# A nanobody against gamma-crystallin D

The surface this nanobody covers on gamma-crystallin D, an eye lens protein, is a patch of beta strands flanked by a short helix. It offers aromatic and methionine side chains, an arginine, and backbone available for hydrogen bonding.

Target: LSSPSLQITFYEDRGFQGRHYECSSDHANLQPYVGRCNSIRVDSGCWMLYEQPNFSGCQYFLRRGDYPDYQQWMGLSDSIRSCRLI

Starting nanobody: QVQLVESGGGLVQAGGSLRLSCAVSGRTLSDSPAGWFRQAPGKEREFVATIILGFDHTLYADSVKGRFTISRDTAKNMVFLQMNSLKIEDTALYYCAVEDGRKAVNLANPRLYDYWGQGTQVTVSS

Predicted starting complex, target first:
Amino acid sequence: LSSPSLQITFYEDRGFQGRHYECSSDHANLQPYVGRCNSIRVDSGCWMLYEQPNFSGCQYFLRRGDYPDYQQWMGLSDSIRSCRLI
Amino acid sequence: QVQLVESGGGLVQAGGSLRLSCAVSGRTLSDSPAGWFRQAPGKEREFVATIILGFDHTLYADSVKGRFTISRDTAKNMVFLQMNSLKIEDTALYYCAVEDGRKAVNLANPRLYDYWGQGTQVTVSS
């Protein structure tokens, strides 16, 4: 029996379209996996998202939910470069 | 209903220290960002520090990093700001604020905080 995963999914395009990357742990550098990020699903846990690698730059606290465009997390751009489960 | 009351402000010489307190009454808001903001005359309200209640995550403005420490006392439902190595530019009215249940929060954006205290004045003299 797997635990409910602490999972966030980054989507390339708005409305949960395009390529996506699922993660369940901290990532100091999302660049290899996520180019642009225009929608996000948070299935469980609360997450801190950062516009720069290494947990730097503007940061956004996201609770569980669907974010169909980056304005939904108050982002200034489609650039997310690190994330941390909190 | 939620009420926030700041205390601990005052006049202090540059290089000195003050500790601000924010008493939160009404309902306890678990997992909510709670923060300190400040406003000097003629300037916009500026982010100082936040802590996410229920987690151990903190964020500081670059101008105060290393000098200020945000903390909390869960049993007393209080949030604190320890301010060391104070500078004249730290002079401002300091506000405590708490967010309530938003899906997403830019922690440094005062518009996303729902409850605010009346502020406590900090004045740093040379």

Every verdict on binding comes from a prediction of the interface, and the structures too are computed rather than measured. Numbering runs sequentially along each chain, without an antibody scheme.

The binder's third binding loop, CDR3, pairs its backbone with target Phe61 and Arg63, while CDR1 and CDR2 gather around the Phe61 ring. Each round modifies the best design so far, called the reference.

## Round 1: Ile52Pro, Phe55Tyr, His57Tyr, Arg102Tyr

We change isoleucine 52 to proline, and phenylalanine 55, histidine 57 and arginine 102 to tyrosine. The first three, in CDR2, together contact target Cys46, Met48, Gln59, Phe61 and Ile86, while the arginine's backbone bonds to target Arg63.

Given these substitutions, the model would expect greatly diminished binding. No reliable pose emerges, so any explanation is tentative: proline may distort CDR2, or the tyrosines may crowd a largely nonpolar patch.

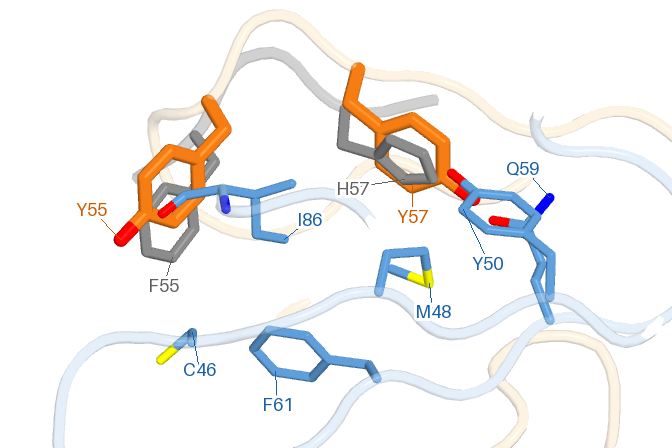
His57Tyr and Phe55Tyr are overlaid on the earlier pose near target Met48, Gln59 and Phe61, with old side chains gray, new ones orange and target residues blue. Here and below, any dashes link polar atoms that lie close in one sampled model; the text follows the consensus of the predictions, so the two can differ.

## Round 2: Leu53Val, Lys103Leu

Leucine 53 to valine alters a CDR2 position without steady contact. Lysine 103 to leucine alters a CDR3 residue that lies against target Tyr67 and bonds to the Asp66 backbone.

With this pair, predicted binding holds about steady, and the reference stays. Leucine loses the Asp66 bond but keeps the packing and its backbone bonds to target Arg63 and Tyr67, suggesting that the amino group is dispensable.

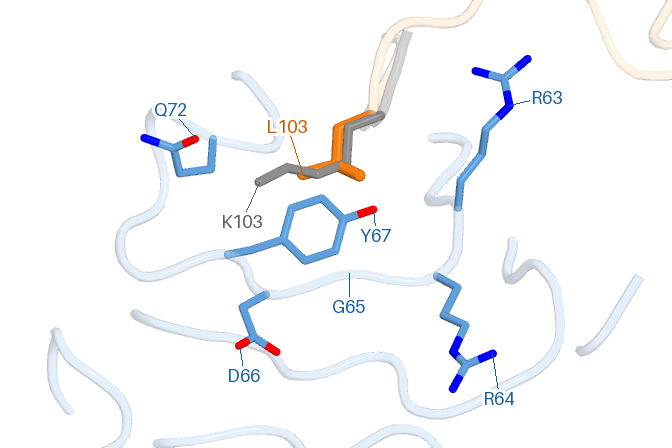
Lys103Leu is shown beside target Asp66 and Tyr67.

## Round 3: Asp31Gln, Ala104Tyr

Aspartate 31 to glutamine, in CDR1, accompanies alanine 104 to tyrosine. The aspartate's backbone bonds to target Arg63, and the alanine nestles among target Leu62, Tyr67 and Trp73.

For these changes, the model expects binding to fall sharply. It cannot place the binder confidently. Tyrosine may fit that hydrophobic recess badly, though the glutamine could also be responsible.

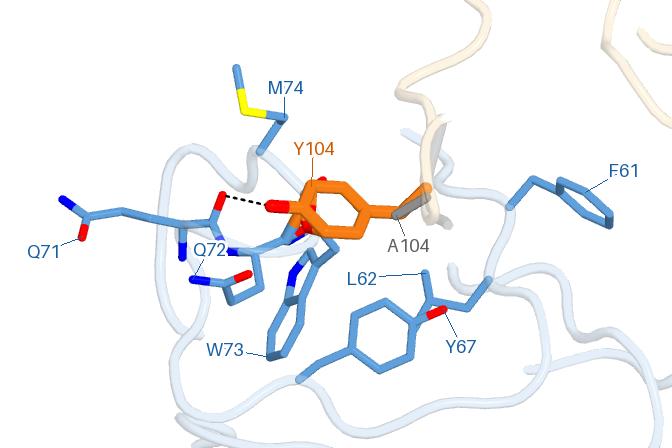
Ala104Tyr is shown with target Leu62, Tyr67 and Trp73.

## Round 4: Pro33Val, Ala104Phe

Proline 33 to valine changes a CDR1 contact with target Phe61, and alanine 104 to phenylalanine revisits the same recess.

The binder carrying both roughly matches the reference in predicted binding and is not kept. Valine retains the Phe61 contact, while phenylalanine additionally reaches target Tyr60 and Gln72. A ring can apparently fit here, but the extra contacts bring no evident gain.

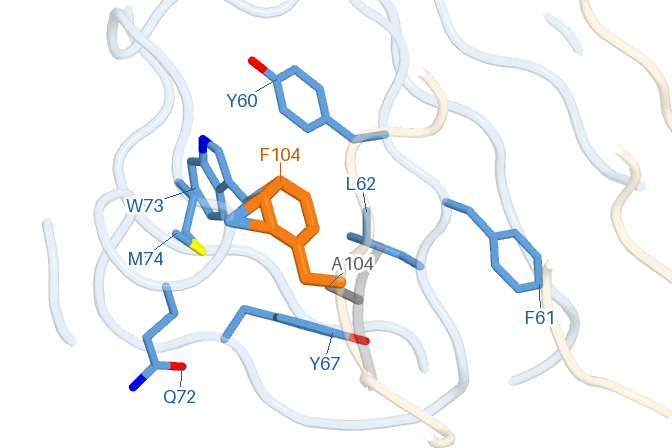
Ala104Phe appears among target Tyr60, Leu62, Tyr67, Gln72 and Trp73.

## Round 5: Lys103Leu, Leu112Ser

Lysine 103 to leucine returns beside target Tyr67, now with leucine 112 to serine, at a CDR3 position resting on target Met74.

With these applied, modelled binding is greatly enhanced, and this becomes the reference. Binder Leu103 behaves as before, and Ser112 only grazes Met74. Binder Val105 gains packing against target Phe61, while binder Asp31 loses its backbone bond. Since round 2 was neutral, serine is the likelier contributor, perhaps by letting CDR3 settle, although it is not tested alone.

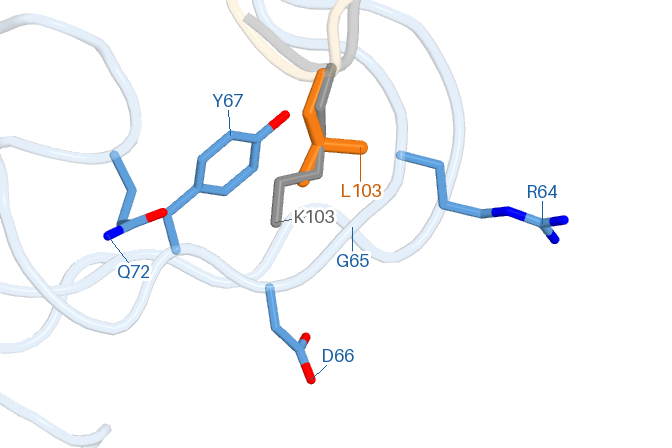
Lys103Leu is drawn near target Gly65, Asp66 and Tyr67.

## Round 6: Ser32Asp, Arg102Ser, Asn106Thr, Leu107Val

Serine 32 to aspartate and arginine 102 to serine affect neighbours of target Arg63. Asparagine 106 to threonine changes a contact with target Tyr60, and leucine 107 to valine one with target Met48 and the Gln59 backbone.

Against the target, this set makes for a much worse predicted binder. Asp32 forms a salt bridge to target Arg63, Thr106 bonds to the target's Trp73 backbone, and Val107 adds packing on Gln59. However, binder Asp31 loses a salt bridge to Arg63, and binder Phe55 leaves target Phe61. These losses may outweigh the gains.

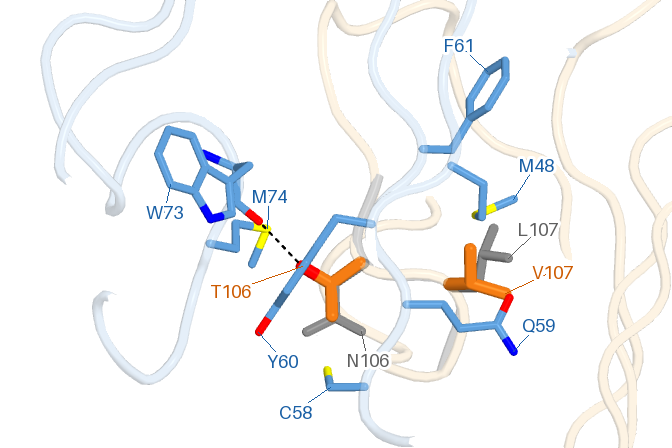
Asn106Thr and Leu107Val appear with target Met48, Gln59, Tyr60 and Trp73.

## Round 7: Leu103Asp, Asn109Ile

Leucine 103 to aspartate replaces the side chain on target Tyr67, and asparagine 109 to isoleucine replaces one that brushes target Met74.

Given this pair, the model would expect diminished binding. Both positions keep their contacts, so the cause is unclear. A carboxylate may be a poor neighbour for the aromatic ring and nearby target Asp66.

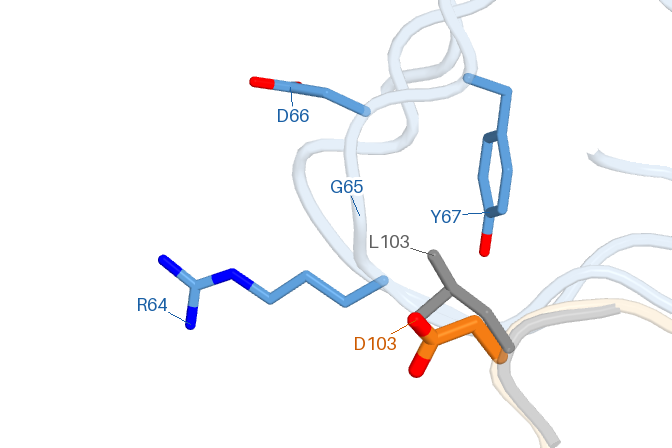
Leu103Asp is shown beside target Asp66 and Tyr67.

## Round 8: Ala104Gly, Asn106His

Alanine 104 to glycine removes the methyl among target Leu62, Tyr67 and Trp73. Asparagine 106 to histidine changes the residue on target Tyr60.

With both, predicted binding improves, and they are carried forward. Glycine touches the target only lightly, histidine spans target Cys58 and Tyr60, and binder Leu107 reaches target Phe61. The imidazole may offer broader packing, or glycine may relax the loop; their effects cannot be separated.

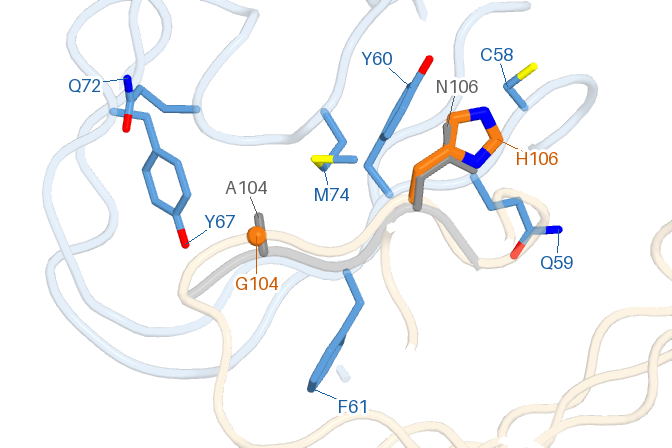
Ala104Gly and Asn106His appear with target Cys58, Tyr60 and Tyr67.

## Round 9: Leu103Lys, Ser112Glu

Leucine 103 to lysine restores the original residue on target Tyr67. Serine 112 to glutamate lengthens a side chain that scarcely meets target Met74.

For this combination, the model expects binding to fall steeply. Lysine regains its bond to target Asp66, glutamate presses on Met74, and binder Val105 loses its packing on target Phe61. This mirrors round 5 and suggests that bulk at 112 unseats the loop.

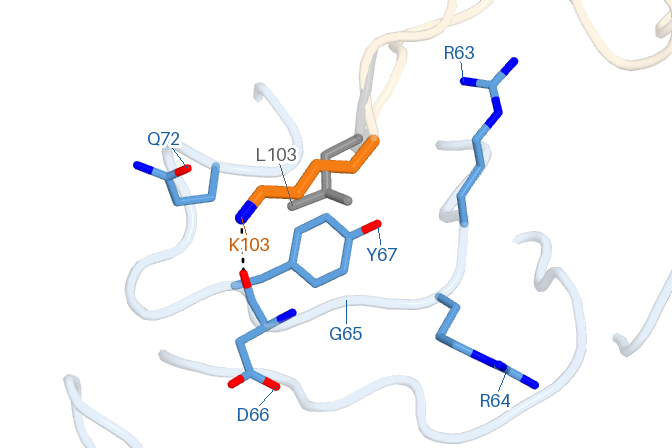
Leu103Lys is drawn with target Arg63, Asp66 and Tyr67.

## Round 10: Pro33Val, Thr58Ile, Ala108Ser, Pro110Arg

We change proline 33 to valine, threonine 58 to isoleucine, alanine 108 to serine and proline 110 to arginine. Only the first has a steady contact, with target Phe61.

This binder is predicted to outperform the reference, and replaces it. Valine keeps that contact, the other three still make none, and binder Leu107 shifts its packing from target Phe61 to Gln59. The contacts do not explain the gain, which may reflect loop shape.

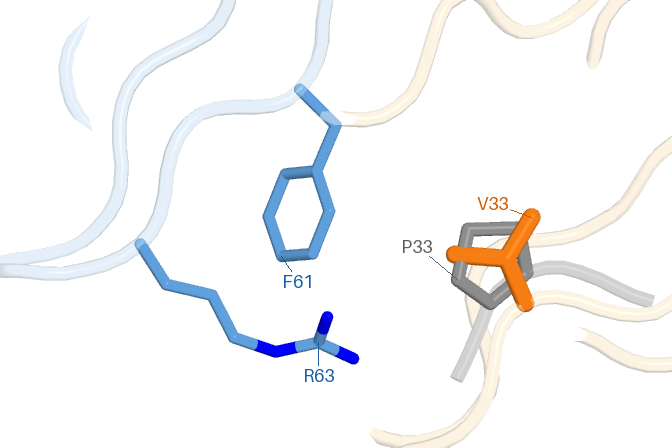
Pro33Val is shown near target Phe61 and Arg63.

## Round 11: Glu99Asp, His106Val, Leu107Val, Asn109Leu

Glutamate 99 to aspartate shortens CDR3's salt-bridge partner for target Arg63. Histidine 106 to valine, leucine 107 to valine and asparagine 109 to leucine alter the stretch covering target Met48, Cys58, Gln59, Tyr60 and Met74.

With these applied, computed binding is much reduced. The salt bridge survives, but Val106 no longer reaches Cys58, Val107 keeps only its backbone bond, and binder Val105 stops packing against target Phe61. Thinner packing along the strand is a plausible cause.

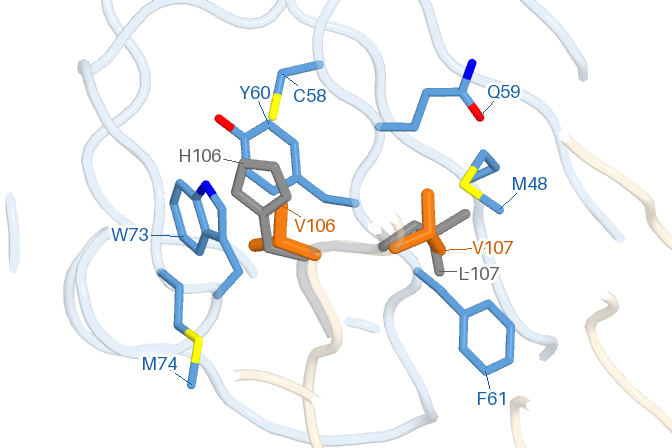
His106Val and Leu107Val appear with target Met48, Cys58, Gln59 and Tyr60.

## Round 12: Leu103Val, Leu107Tyr

Leucine 103 to valine changes the residue on target Gly65 and Tyr67, and leucine 107 to tyrosine the one on target Met48 and Gln59.

Together they make for a far worse predicted binder, with no dependable pose. Tyrosine may be too large, or beta-branched valine may strain the backbone pairing.

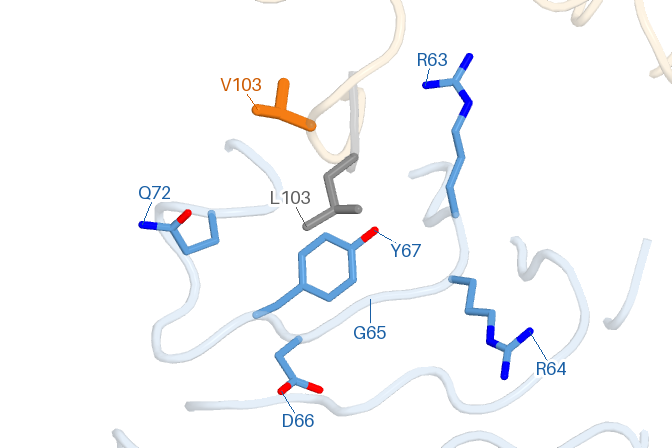
Leu103Val is shown with target Arg63, Gly65 and Tyr67.

## Round 13: Leu29Ser, Leu103Arg

Leucine 29 to serine affects a CDR1 position without steady contact, while leucine 103 to arginine affects the contact with target Gly65 and Tyr67.

Given these, the model would expect essentially unaltered binding, so the reference stands. Serine skims target Arg63, which gains a salt bridge from binder Asp31. The new arginine trades Gly65 packing for a bond to the target's Asp66 backbone, its long stem probably standing in for leucine on Tyr67.

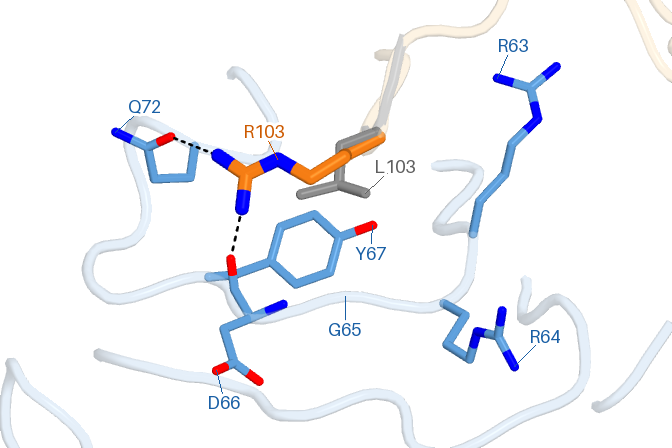
Leu103Arg is drawn beside target Gly65, Asp66 and Tyr67.

## Round 14: Asp56Gly, Glu99Asp, His106Pro, Arg110Pro

Aspartate 56 to glycine and arginine 110 to proline involve no steady contacts. Glutamate 99 to aspartate alters the bridge to target Arg63, and histidine 106 to proline the cover over target Cys58, Tyr60 and Met74.

With this set, predicted binding weakens. The bridge persists, but the Cys58 contact goes, as in round 11. That loss may matter, as may two prolines constraining CDR3.

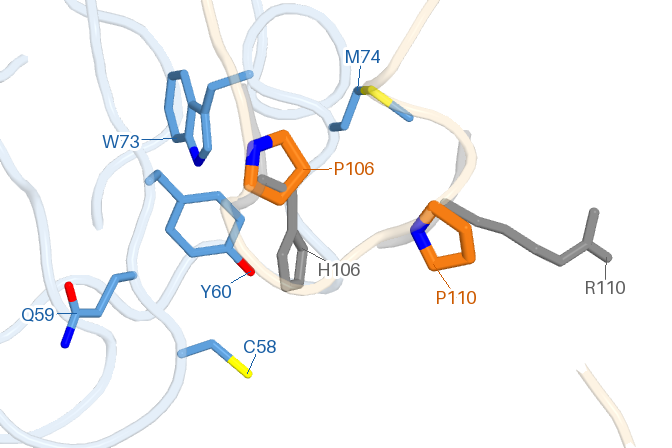
His106Pro and Arg110Pro are shown with target Cys58, Tyr60 and Met74.

## Round 15: Ile52Leu, Arg102Leu, Leu103Asp, Val105Phe

Isoleucine 52 to leucine and valine 105 to phenylalanine change two residues on target Phe61. Arginine 102 to leucine and leucine 103 to aspartate change two whose backbones bond to target Arg63.

For these substitutions, the model expects binding to fall a long way. Most contacts persist, though Asp103 loses target Gly65. Aspartate is suspect, as in round 7, and crowding around Phe61 may add to the cost.

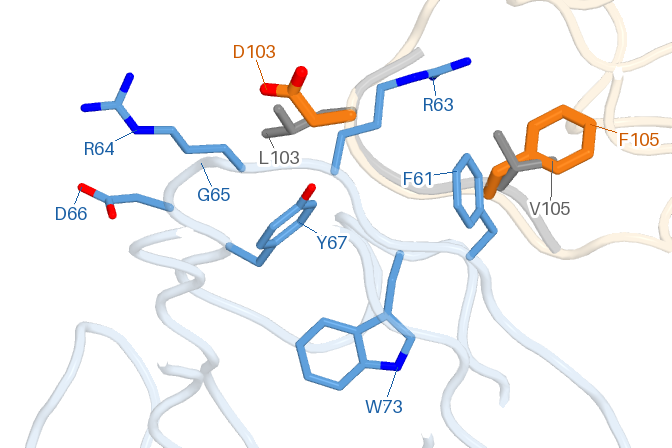
Leu103Asp and Val105Phe appear with target Phe61, Gly65 and Tyr67.

## Round 16: Val33Pro, His57Phe, Gly104Ala, Arg111Lys

Valine 33 to proline and glycine 104 to alanine restore starting residues near target Phe61 and Tyr67. Histidine 57 to phenylalanine replaces a hydrogen-bond partner of target Gln59, and arginine 111 to lysine alters a glancing contact with target Met74.

This binder is predicted to underperform the reference badly. Alanine refills its recess, and phenylalanine keeps histidine's packing on target Met48 but cannot bond to Gln59. That missing bond is a reasonable suspect, alongside the reversions.

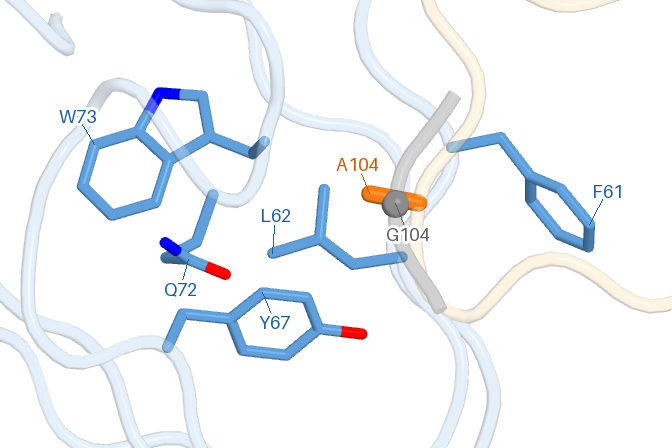
Gly104Ala is shown among target Leu62, Tyr67 and Trp73.

## Round 17: Leu59Ser, Glu99Gln

Leucine 59 to serine shrinks a CDR2 residue lying on target Gln59, and glutamate 99 to glutamine neutralizes the partner of target Arg63.

With both applied, expected binding is reduced. Serine hardly reaches Gln59, and the salt bridge becomes an ordinary hydrogen bond. Either loss could account for the decline.

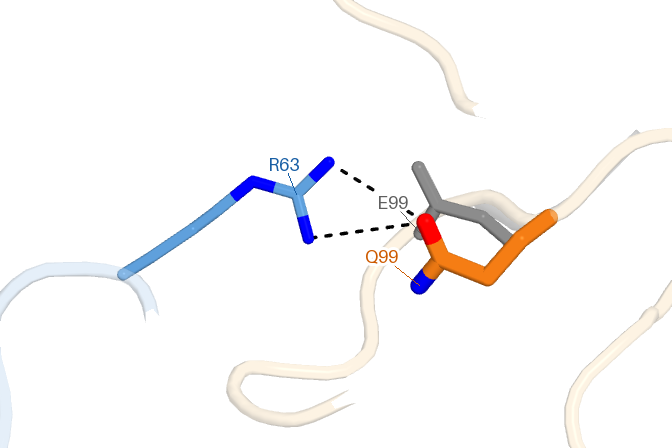
Glu99Gln is drawn with target Arg63.

## Round 18: Ile58Thr, Asp100Asn, Arg110Glu, Ser112Val

We change isoleucine 58 to threonine, aspartate 100 to asparagine and arginine 110 to glutamate, all without steady contacts, plus serine 112 to valine at the fringe of target Met74.

The combination makes for a worse predicted binder. Only valine gains a contact, packing against Met74. This again points to a cost for bulk at 112, though the other changes could act indirectly.

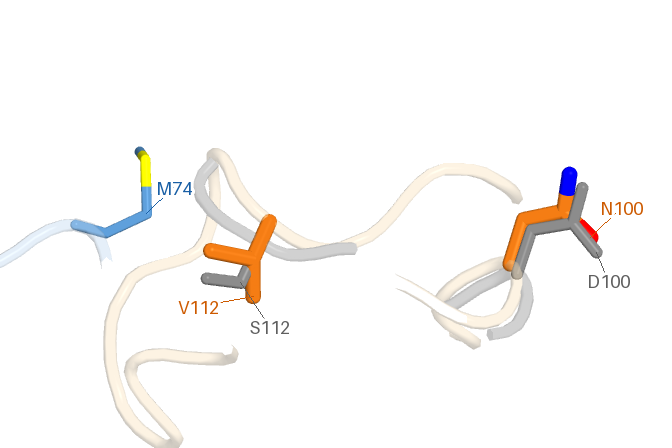
Ser112Val and Asp100Asn are shown with target Met74.

## What this surface asks of a binder

The best design comes from round 10 and is predicted to bind far better than the start. It carries Leu103 and Ser112 from round 5, Gly104 and His106 from round 8, and Val33, Ile58, Ser108 and Arg110.

Final nanobody: QVQLVESGGGLVQAGGSLRLSCAVSGRTLSDSVAGWFRQAPGKEREFVATIILGFDHILYADSVKGRFTISRDTAKNMVFLQMNSLKIEDTALYYCAVEDGRLGVHLSNRRSYDYWGQGTQVTVSS

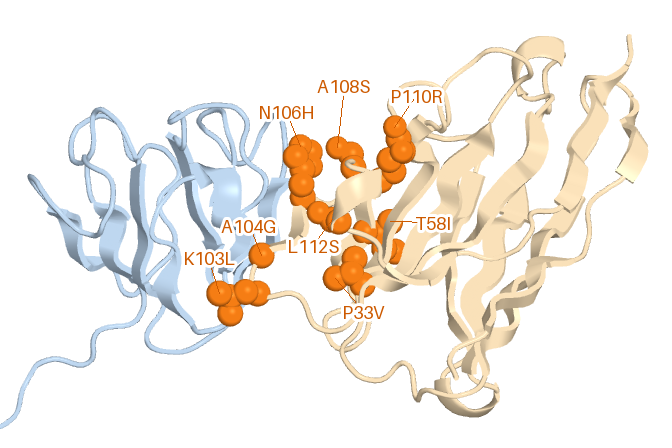
The final complex shows the target in pale blue and the binder in pale orange, with substituted side chains as orange spheres.

The predictions favor a CDR3 whose backbone at 103, 105 and 107 pairs with target Arg63, Phe61 and Gln59, with nonpolar binder residues at 33, 52, 55 and 105 surrounding the Phe61 ring. They favor keeping binder His57 and Leu59 against target Gln59, and binder Glu99 opposite target Arg63.

Along CDR3, they lean toward leucine or a long basic side chain at 103, glycine at 104 together with histidine at 106, leucine at 107, and a small serine at 112. They disfavor designs with aspartate at 103, valine or tyrosine at 107, or larger residues at 112. Because substitutions always come in groups, these preferences remain inferences, and added contacts alone do not ensure better predicted binding.